The target is a bacterial DUF1330 domain-containing protein.

Target sequence: MSSAYIIASVTVTNPEQYEDYRRLSTQAMQVHGAEVCVRGGRVEVLEGDWNPGRTVVLKFPTMEAARAFYESAEYQQAKAARLGAAVMRMVCVEGV

Starting nanobody, numbered sequentially along the chain: QVQLQESGGGLVQAGGSLRLSCAASGRTSSFLRMGWFRQAPGKEREFVAAVLGGTDNTYYADSVKGRFTISRDNAKNTVFLQMNSLKPEDTAVYYCAGVGLDEIGGRARTSEYWGKGTQVTVSS

Here is the predicted structure of the unmutated complex.
Amino acid sequence: MSSAYIIASVTVTNPEQYEDYRRLSTQAMQVHGAEVCVRGGRVEVLEGDWNPGRTVVLKFPTMEAARAFYESAEYQQAKAARLGAAVMRMVCVEGV
Amino acid sequence: QVQLQESGGGLVQAGGSLRLSCAASGRTSSFLRMGWFRQAPGKEREFVAAVLGGTDNTYYADSVKGRFTISRDNAKNTVFLQMNSLKPEDTAVYYCAGVGLDEIGGRARTSEYWGKGTQVTVSS
């Protein structure tokens, strides 16, 4: 059974409002068993014209678990808090 | 079907005040978040203010802090924007936005709802 990863690139446009998202999303991660692999660590561009900025990587035991986290009431409440506070690009990627 | 309807826009002299209202219909459950965005001619839509459900935390764009106040009537799914000390640069179409939580087949998703906008024009 393959693990799964949620990978996000974030540009924060309202830091004060974004902090509420951080608190709520942390609670959702805890409830749904997300493993926090990266949360705003230093980014070094090794090749290409791509700098993702603030990067978050969450690991889950399966693609379904990652999707359940994203579609949970807890995470969707957090997502509502960040409207207008950040530009976010997010994918869910199957692991090995 | 959910609809958001703005009201209270109009023409006002610089230094004046306006109070915008936004009422939701077609939905009985509360919004997780309600707020206001605005768009001036030739510019991108920008965030103005929001109130978060549950906690009643409020947020403001830097350009309106101290001049605008957002408030909400939770019982009626209605949000207000009191705009004081208006400036010509506040001239824009003001959009009400709401974020609702829906459950479909045991899965939660948020939906964004937008009003059609109300014009605010501030003359010098």
């Amino acid at each position: 059974m393959s693990s799964a990863y949620i990978i996000a690139s974030v540009t924060v446009t309202n830091p004060e409002q974004y902090e509420d998202y951080r608190r709520l999303s942390t609670q959702a991660m805890q409830v749904h068993g997300a493993e926090v692999c990266v949360r705003g660590g230093r980014v070094e561009v090794l090749e290409g014209d791509w700098n993702p900025g603030r990067t978050v990587v969450l690991k889950f035991p399966t693609m379904e678990a990652a999707r359940a986290f994203y579609e949970s009431a807890e995470y969707q409440q957090a997502k509502a808090a960040r409207l207008g506070a950040a530009v976010m690009r997010m994918v869910c990627v199957e692991g090995v | 079907q959910v609809q958001l309807q703005e009201s209270g826009g109009g023409l006002v002299q610089a230094g004046g005040s306006l109070r915008l209202s936004c009422a939701a219909s077609g939905r009985t459950s509360s919004f997780l978040r309600m707020g206001w965005f605005r768009q001036a001619p030739g510019k991108e839509r920008e965030f103005v203010a929001a109130v978060l459900g549950g906690t009643d935390n409020t947020y403001y764009a830097d350009s309106v802090k101290g001049r605008f106040t957002i408030s909400r009537d939770n019982a009626k799914n209605t949000v207000f924007l009191q705009m004081n000390s208006l400036k010509p640069e506040d001239t824009a179409v003001y959009y009400c936005a709401g974020v609702g939580l829906d459950e479909i087949g045991g899965r939660a998703r948020t939906s964004e709802y937008w009003g059609k906008g109300t014009q605010v024009t501030v003359s010098s």

All structures and outcomes here are computed predictions, not laboratory measurements.

## Trial 1: Y59P and R109V

The substitutions fall in the binder's CDR2 and CDR3, respectively. The starting design cannot be placed reliably on the target, so the old residues have no known contacts. The variant ranks lower and is dropped. Its placement is also uncertain, leaving no structural explanation.

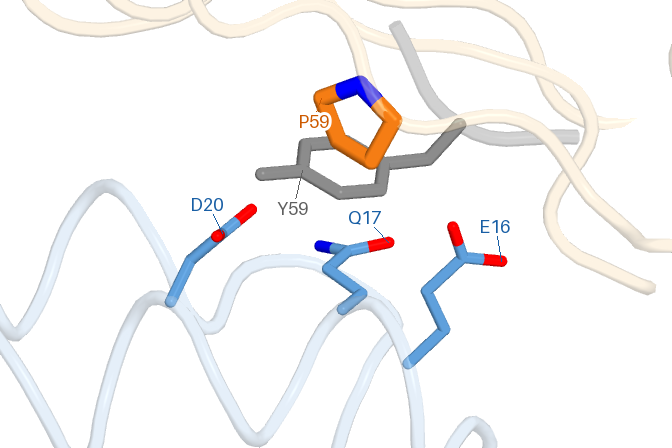
Y59P near target E16, Q17 and D20, with the old side chain gray, the new one orange and target residues blue. Here and below, any dashes link polar atoms that lie close in one sampled model; the discussion ignores those that don't recur across predictions.

## Trial 2: A50Q and R107K

A CDR2 alanine becomes a larger, polar glutamine, and a CDR3 arginine becomes lysine. Neither has established contacts. The predicted effect is negative, and the starting design remains the running best. No dependable binding geometry emerges to show why.

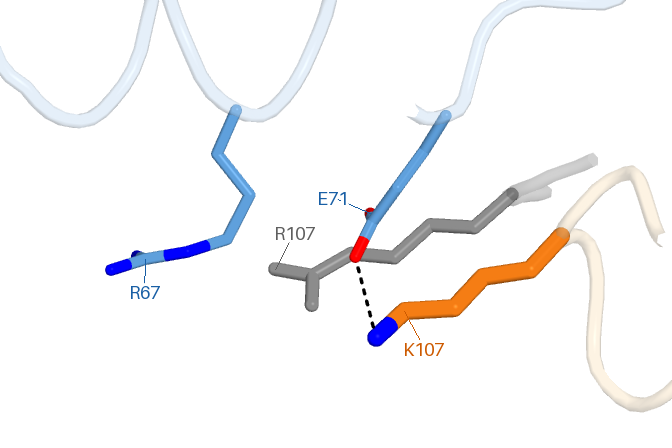
R107K with target R67 and E71.

## Trial 3: A108H and R109Y

Two adjacent CDR3 residues, also without known contacts, become aromatic. The modelled interface improves, and both substitutions are carried forward.

H108 forms a backbone-to-backbone hydrogen bond with target E71, bonds to that backbone through its side chain, and rests against target S72 and A73. Y109 only grazes target Q76. Histidine may anchor the loop, although the two substitutions are not tested separately.

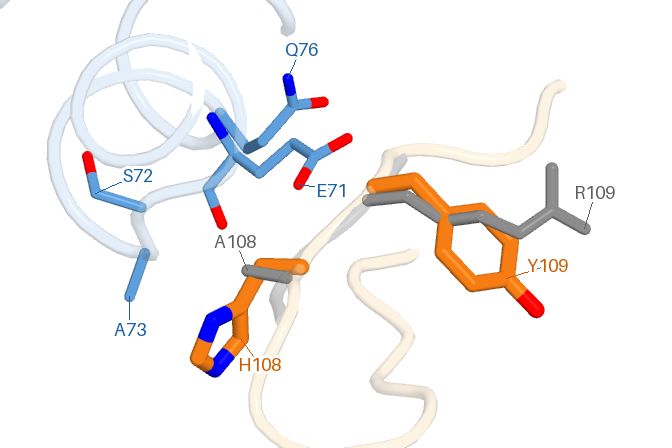
A108H and R109Y with target E71, S72, A73 and Q76.

## Trial 4: R33N and R107Q

In CDR1, R33 hydrogen-bonds to target Q17 and the backbone of A81 and L83, and lies against L83. In CDR3, R107 forms a salt bridge with target E71, near the like-charged R67. Replacing both arginines underperforms badly in silico, and the variant is discarded. It has no reliable placement, perhaps because the shorter, neutral amides lack arginine's reach and charge.

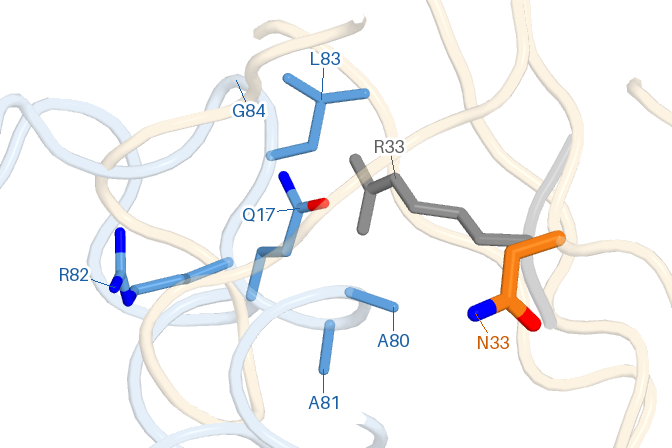
R33N overlaid on the earlier design's pose, with target Q17 and A80 through G84.

## Trial 5: V99I

V99 in CDR3 touches target A80, and isoleucine lengthens it by one carbon. The design ranks lower, so valine stays. I99 reaches both target A80 and L83. Binder R33 gains a hydrogen bond to the A80 backbone, while framework F47 loses contact with target G84. The added bulk may shift neighbouring packing unfavorably.

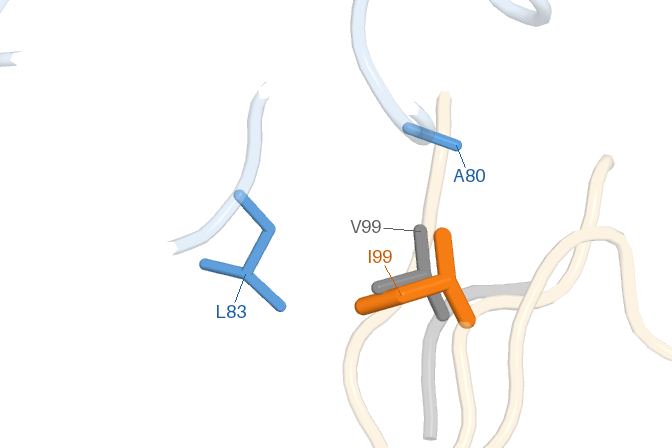
V99I with target A80 and L83.

## Trial 6: Y59S and T110I

Y59 in CDR2 lies against target Q17 and D20 and hydrogen-bonds to D20. T110 in CDR3 hydrogen-bonds to target Q76 and K79. The modelled interface deteriorates sharply, and neither substitution is kept. The binder's position becomes uncertain. Serine probably cannot replace the ring's packing or reach, but the contribution of T110I is unresolved.

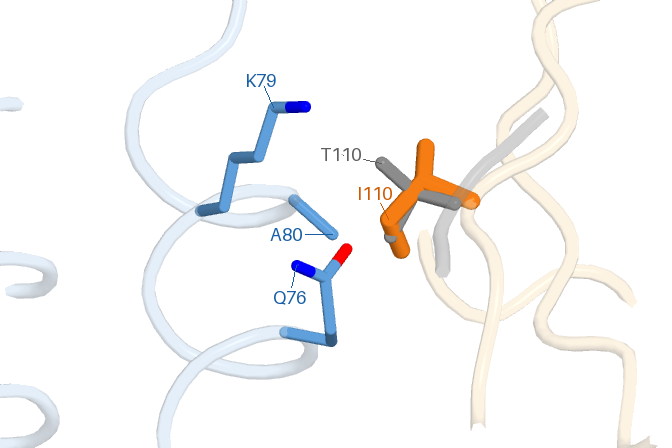
T110I with target Q76, K79 and A80.

## Trial 7: Y59D and R107K

These replace the tyrosine at target Q17 and D20 and the arginine paired with target E71. The pair is expected to reduce affinity greatly and is dropped. No trustworthy arrangement remains. Aspartate could be repelled by target D20, and lysine, though still positive, lacks arginine's hydrogen-bonding geometry.

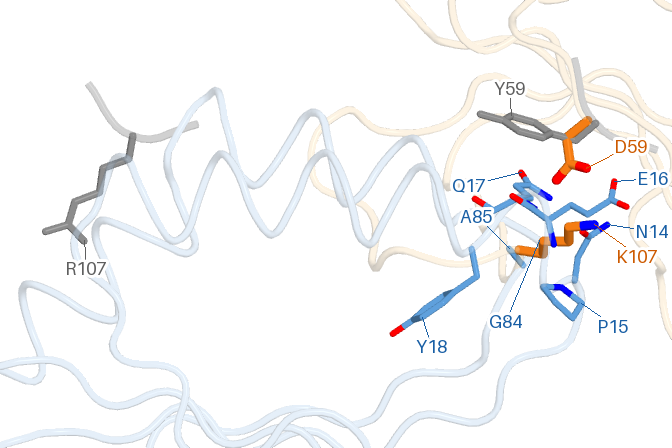
Y59D and R107K overlaid on the earlier design's pose, with target N14 through Y18, G84 and A85.

## Trial 8: L52I and H108A

L52 in CDR2 contacts target A81, while H108 sits along target E71 to A73. The variant underperforms in silico, leaving the running best unchanged. Its contacts cannot be assigned reliably. Losing the histidine ring or moving the branch point at binder position 52 could each loosen the fit.

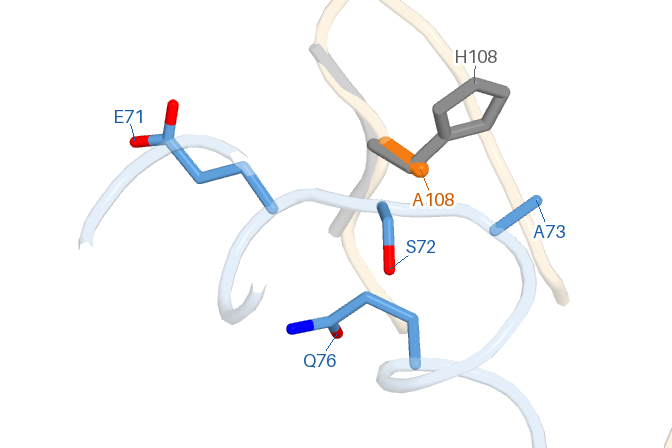
H108A with target E71, S72, A73 and Q76.

## Trial 9: T55R and N57T

In CDR2, T55 has no lasting target contact, and N57 hydrogen-bonds to target D20. The predicted effect is positive, making this the running best.

T57 only brushes D20, and R55 sits near the like-charged target R23, so the local contacts do not explain the gain. The binder may settle better overall: its F47, Y59 and H108 gain packing against target Q17, E16 and Q76, respectively.

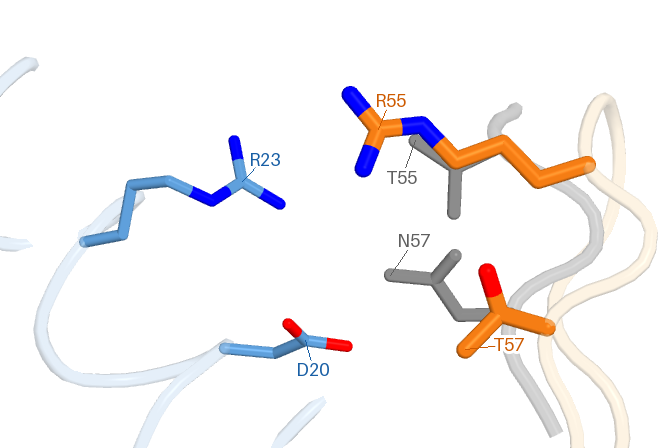
N57T and T55R with target D20 and R23.

## Trial 10: H108A and T110S

Both CDR3 side chains shrink. H108 bonds to the target E71 backbone and touches S72, A73 and Q76. T110 hydrogen-bonds to target Q76 and K79 and leans on Q76 and A80. This design ranks lower and is set aside. The hydrogen bonds survive, but A108 loses Q76, and S110 loses the threonine's packing. This suggests that surface coverage matters here beyond polar bonding.

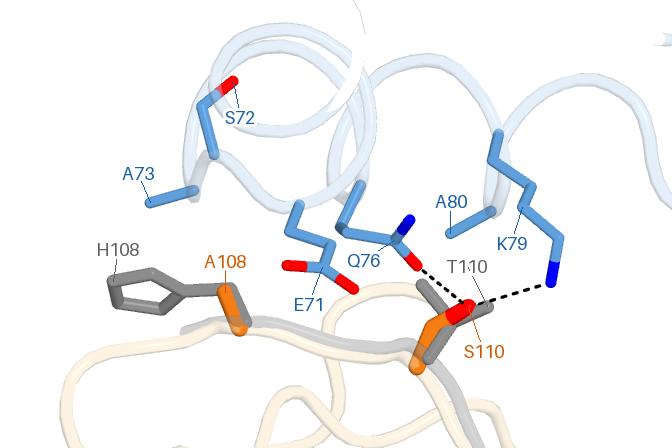
H108A and T110S with target E71 to A73, Q76, K79 and A80.

## Trial 11: L52I and Y59V

Binder L52 now only skims target D20, whereas Y59 covers target E16, Q17 and D20 and hydrogen-bonds to D20. The predicted effect is strongly negative, so both old residues stay. The complex is no longer well defined. Valine has neither ring nor hydroxyl, a plausible cause, though L52I may contribute.

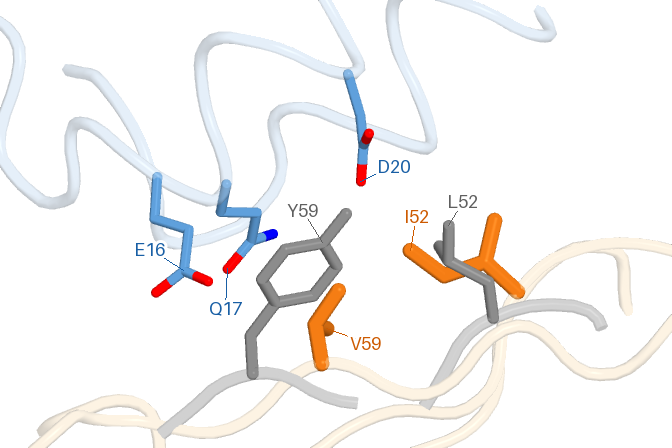
Y59V and L52I with target E16, Q17 and D20.

## Trial 12: T110L

Leucine replaces the CDR3 threonine that hydrogen-bonds to target Q76 and K79 and touches A80. It outperforms threonine in silico and is carried forward.

L110 gives up those bonds and nestles against Q76, K79 and A80. Their aliphatic portions apparently suit a larger hydrophobic partner. Elsewhere, binder R33 trades its bonds to target Q17 and A81 for one to the A80 backbone, and framework F37 loses contact with target L83.

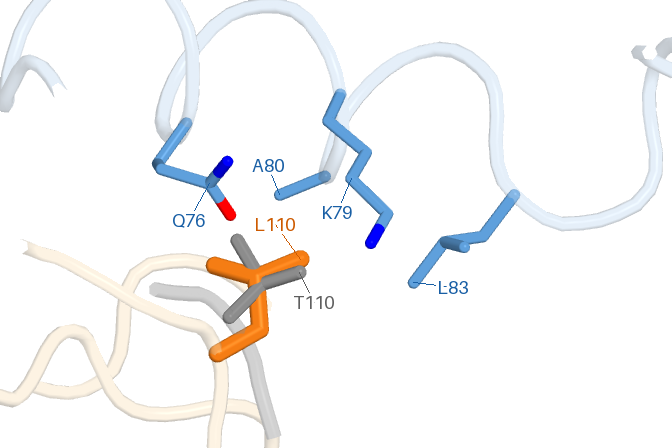
T110L with target Q76, K79, A80 and L83.

## Trial 13: F31L and H108A

F31 in CDR1 makes no persistent target contact, while H108 bonds to the target E71 backbone and touches S72 and A73. The variant ranks far lower and is dropped. Its placement is unreliable. Loss of the histidine's contacts is a likely reason, though F31 might also support the shape of CDR1.

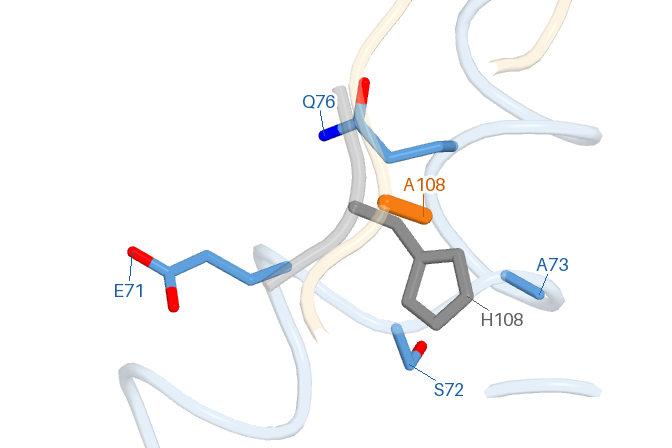
H108A beside target E71, S72, A73 and Q76.

## Trial 14: R33Y and G54E

Binder R33 hydrogen-bonds to the backbone of target A80 and L83 and rests on L83. G54 in CDR2 has no regular target partner. Together the substitutions are expected to enhance affinity, and both join the running best.

Y33 keeps the bond and packing at L83, suggesting that a positive charge is unnecessary there. E54 makes no consistent contact. Binder F47 and L52 gain packing against target G84 and A80, respectively, and the binder's Y60 backbone bonds to target N14. These adjustments may explain the gain, which cannot be assigned to either substitution alone.

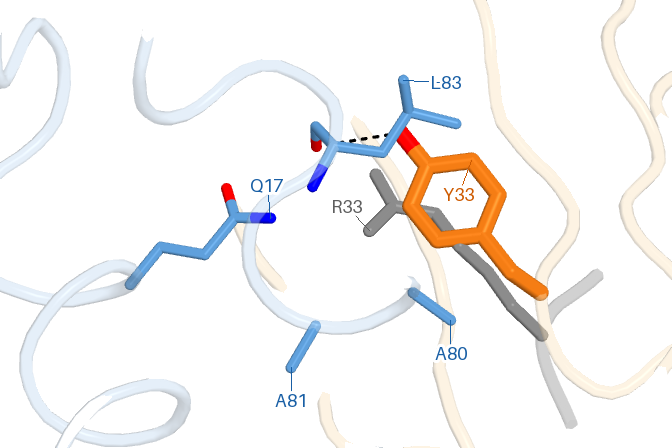
R33Y with target Q17, A80, A81 and L83.

## Trial 15: H108A

Binder H108 now hydrogen-bonds to the backbone of target E71 and A73 and lies against S72, A73 and Q76. With alanine, the modelled interface deteriorates severely, so histidine is retained. The binder loses its defined position. This single substitution isolates the ring, which probably secures CDR3 through both packing and hydrogen bonding.

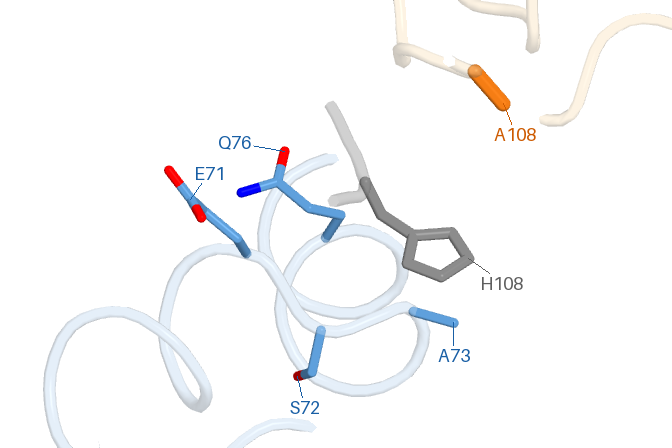
H108A overlaid on the earlier design's pose, with target E71, S72, A73 and Q76.

## Trial 16: V99I and H108A

This pair enlarges V99, now against target L83, and removes the histidine ring from target E71 to A73 and Q76. It underperforms by a wide margin in silico and is discarded. No reliable complex is predicted. H108A alone could account for that, obscuring the isoleucine's role.

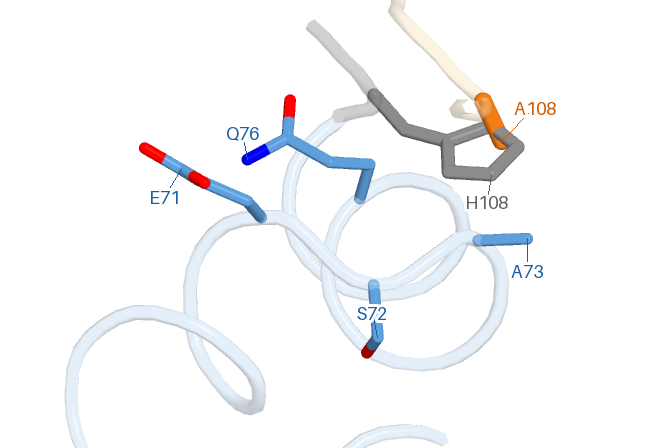
H108A near target E71, S72, A73 and Q76.

## Trial 17: V99I

Only the CDR3 valine touching target L83 changes. The design ranks far lower, and the running best stands. I99 still touches L83, so the contacts do not explain the large drop. As in trial 5, the site may accommodate extra bulk poorly.

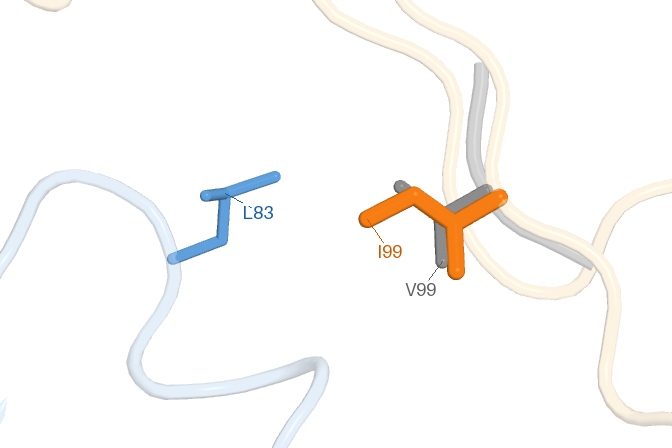
V99I with target L83.

## The resulting design

The overall best is the design from trial 14: QVQLQESGGGLVQAGGSLRLSCAASGRTSSFLYMGWFRQAPGKEREFVAAVLGERDTTYYADSVKGRFTISRDNAKNTVFLQMNSLKPEDTAVYYCAGVGLDEIGGRHYLSEYWGKGTQVTVSS

It carries R33Y, G54E, T55R, N57T, A108H, R109Y and T110L. It ranks far higher than the start, and its interface is predicted with confidence.

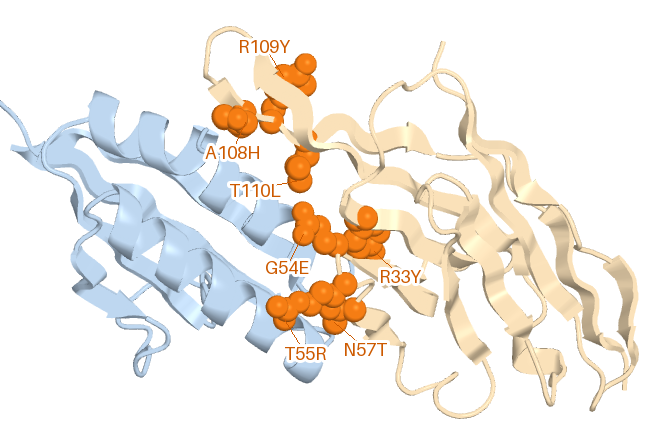
The final complex, with the target pale blue, the binder pale orange and side chains that differ from the start as orange spheres.

## What this target wants from a binder

The predictions favor hydrophobic coverage of the target from Q76 to G84. Binder L110 covers Q76, K79 and A80, where leucine is preferred to threonine. Binder L32, L52 and L101 share target Q77, A80 and A81, and framework F37 and F47 meet target G84. Target L83 is served by a compact V99 and by Y33, which is long enough to both pack and donate a backbone hydrogen bond.

Around this patch, the favored contacts are more polar. Histidine at binder position 108 bonds to the backbone of target E71 and A73, and tyrosine at 59 covers target Q17 and bonds to D20. Binder R107 and K65 form salt bridges with target E71 and E16, respectively.

The predictions argue most directly against alanine at 108 and isoleucine at 99. Replacing binder Y59, R107 or L52, or shortening position 33 to asparagine, also accompanies lower rankings, although that evidence comes only from paired substitutions.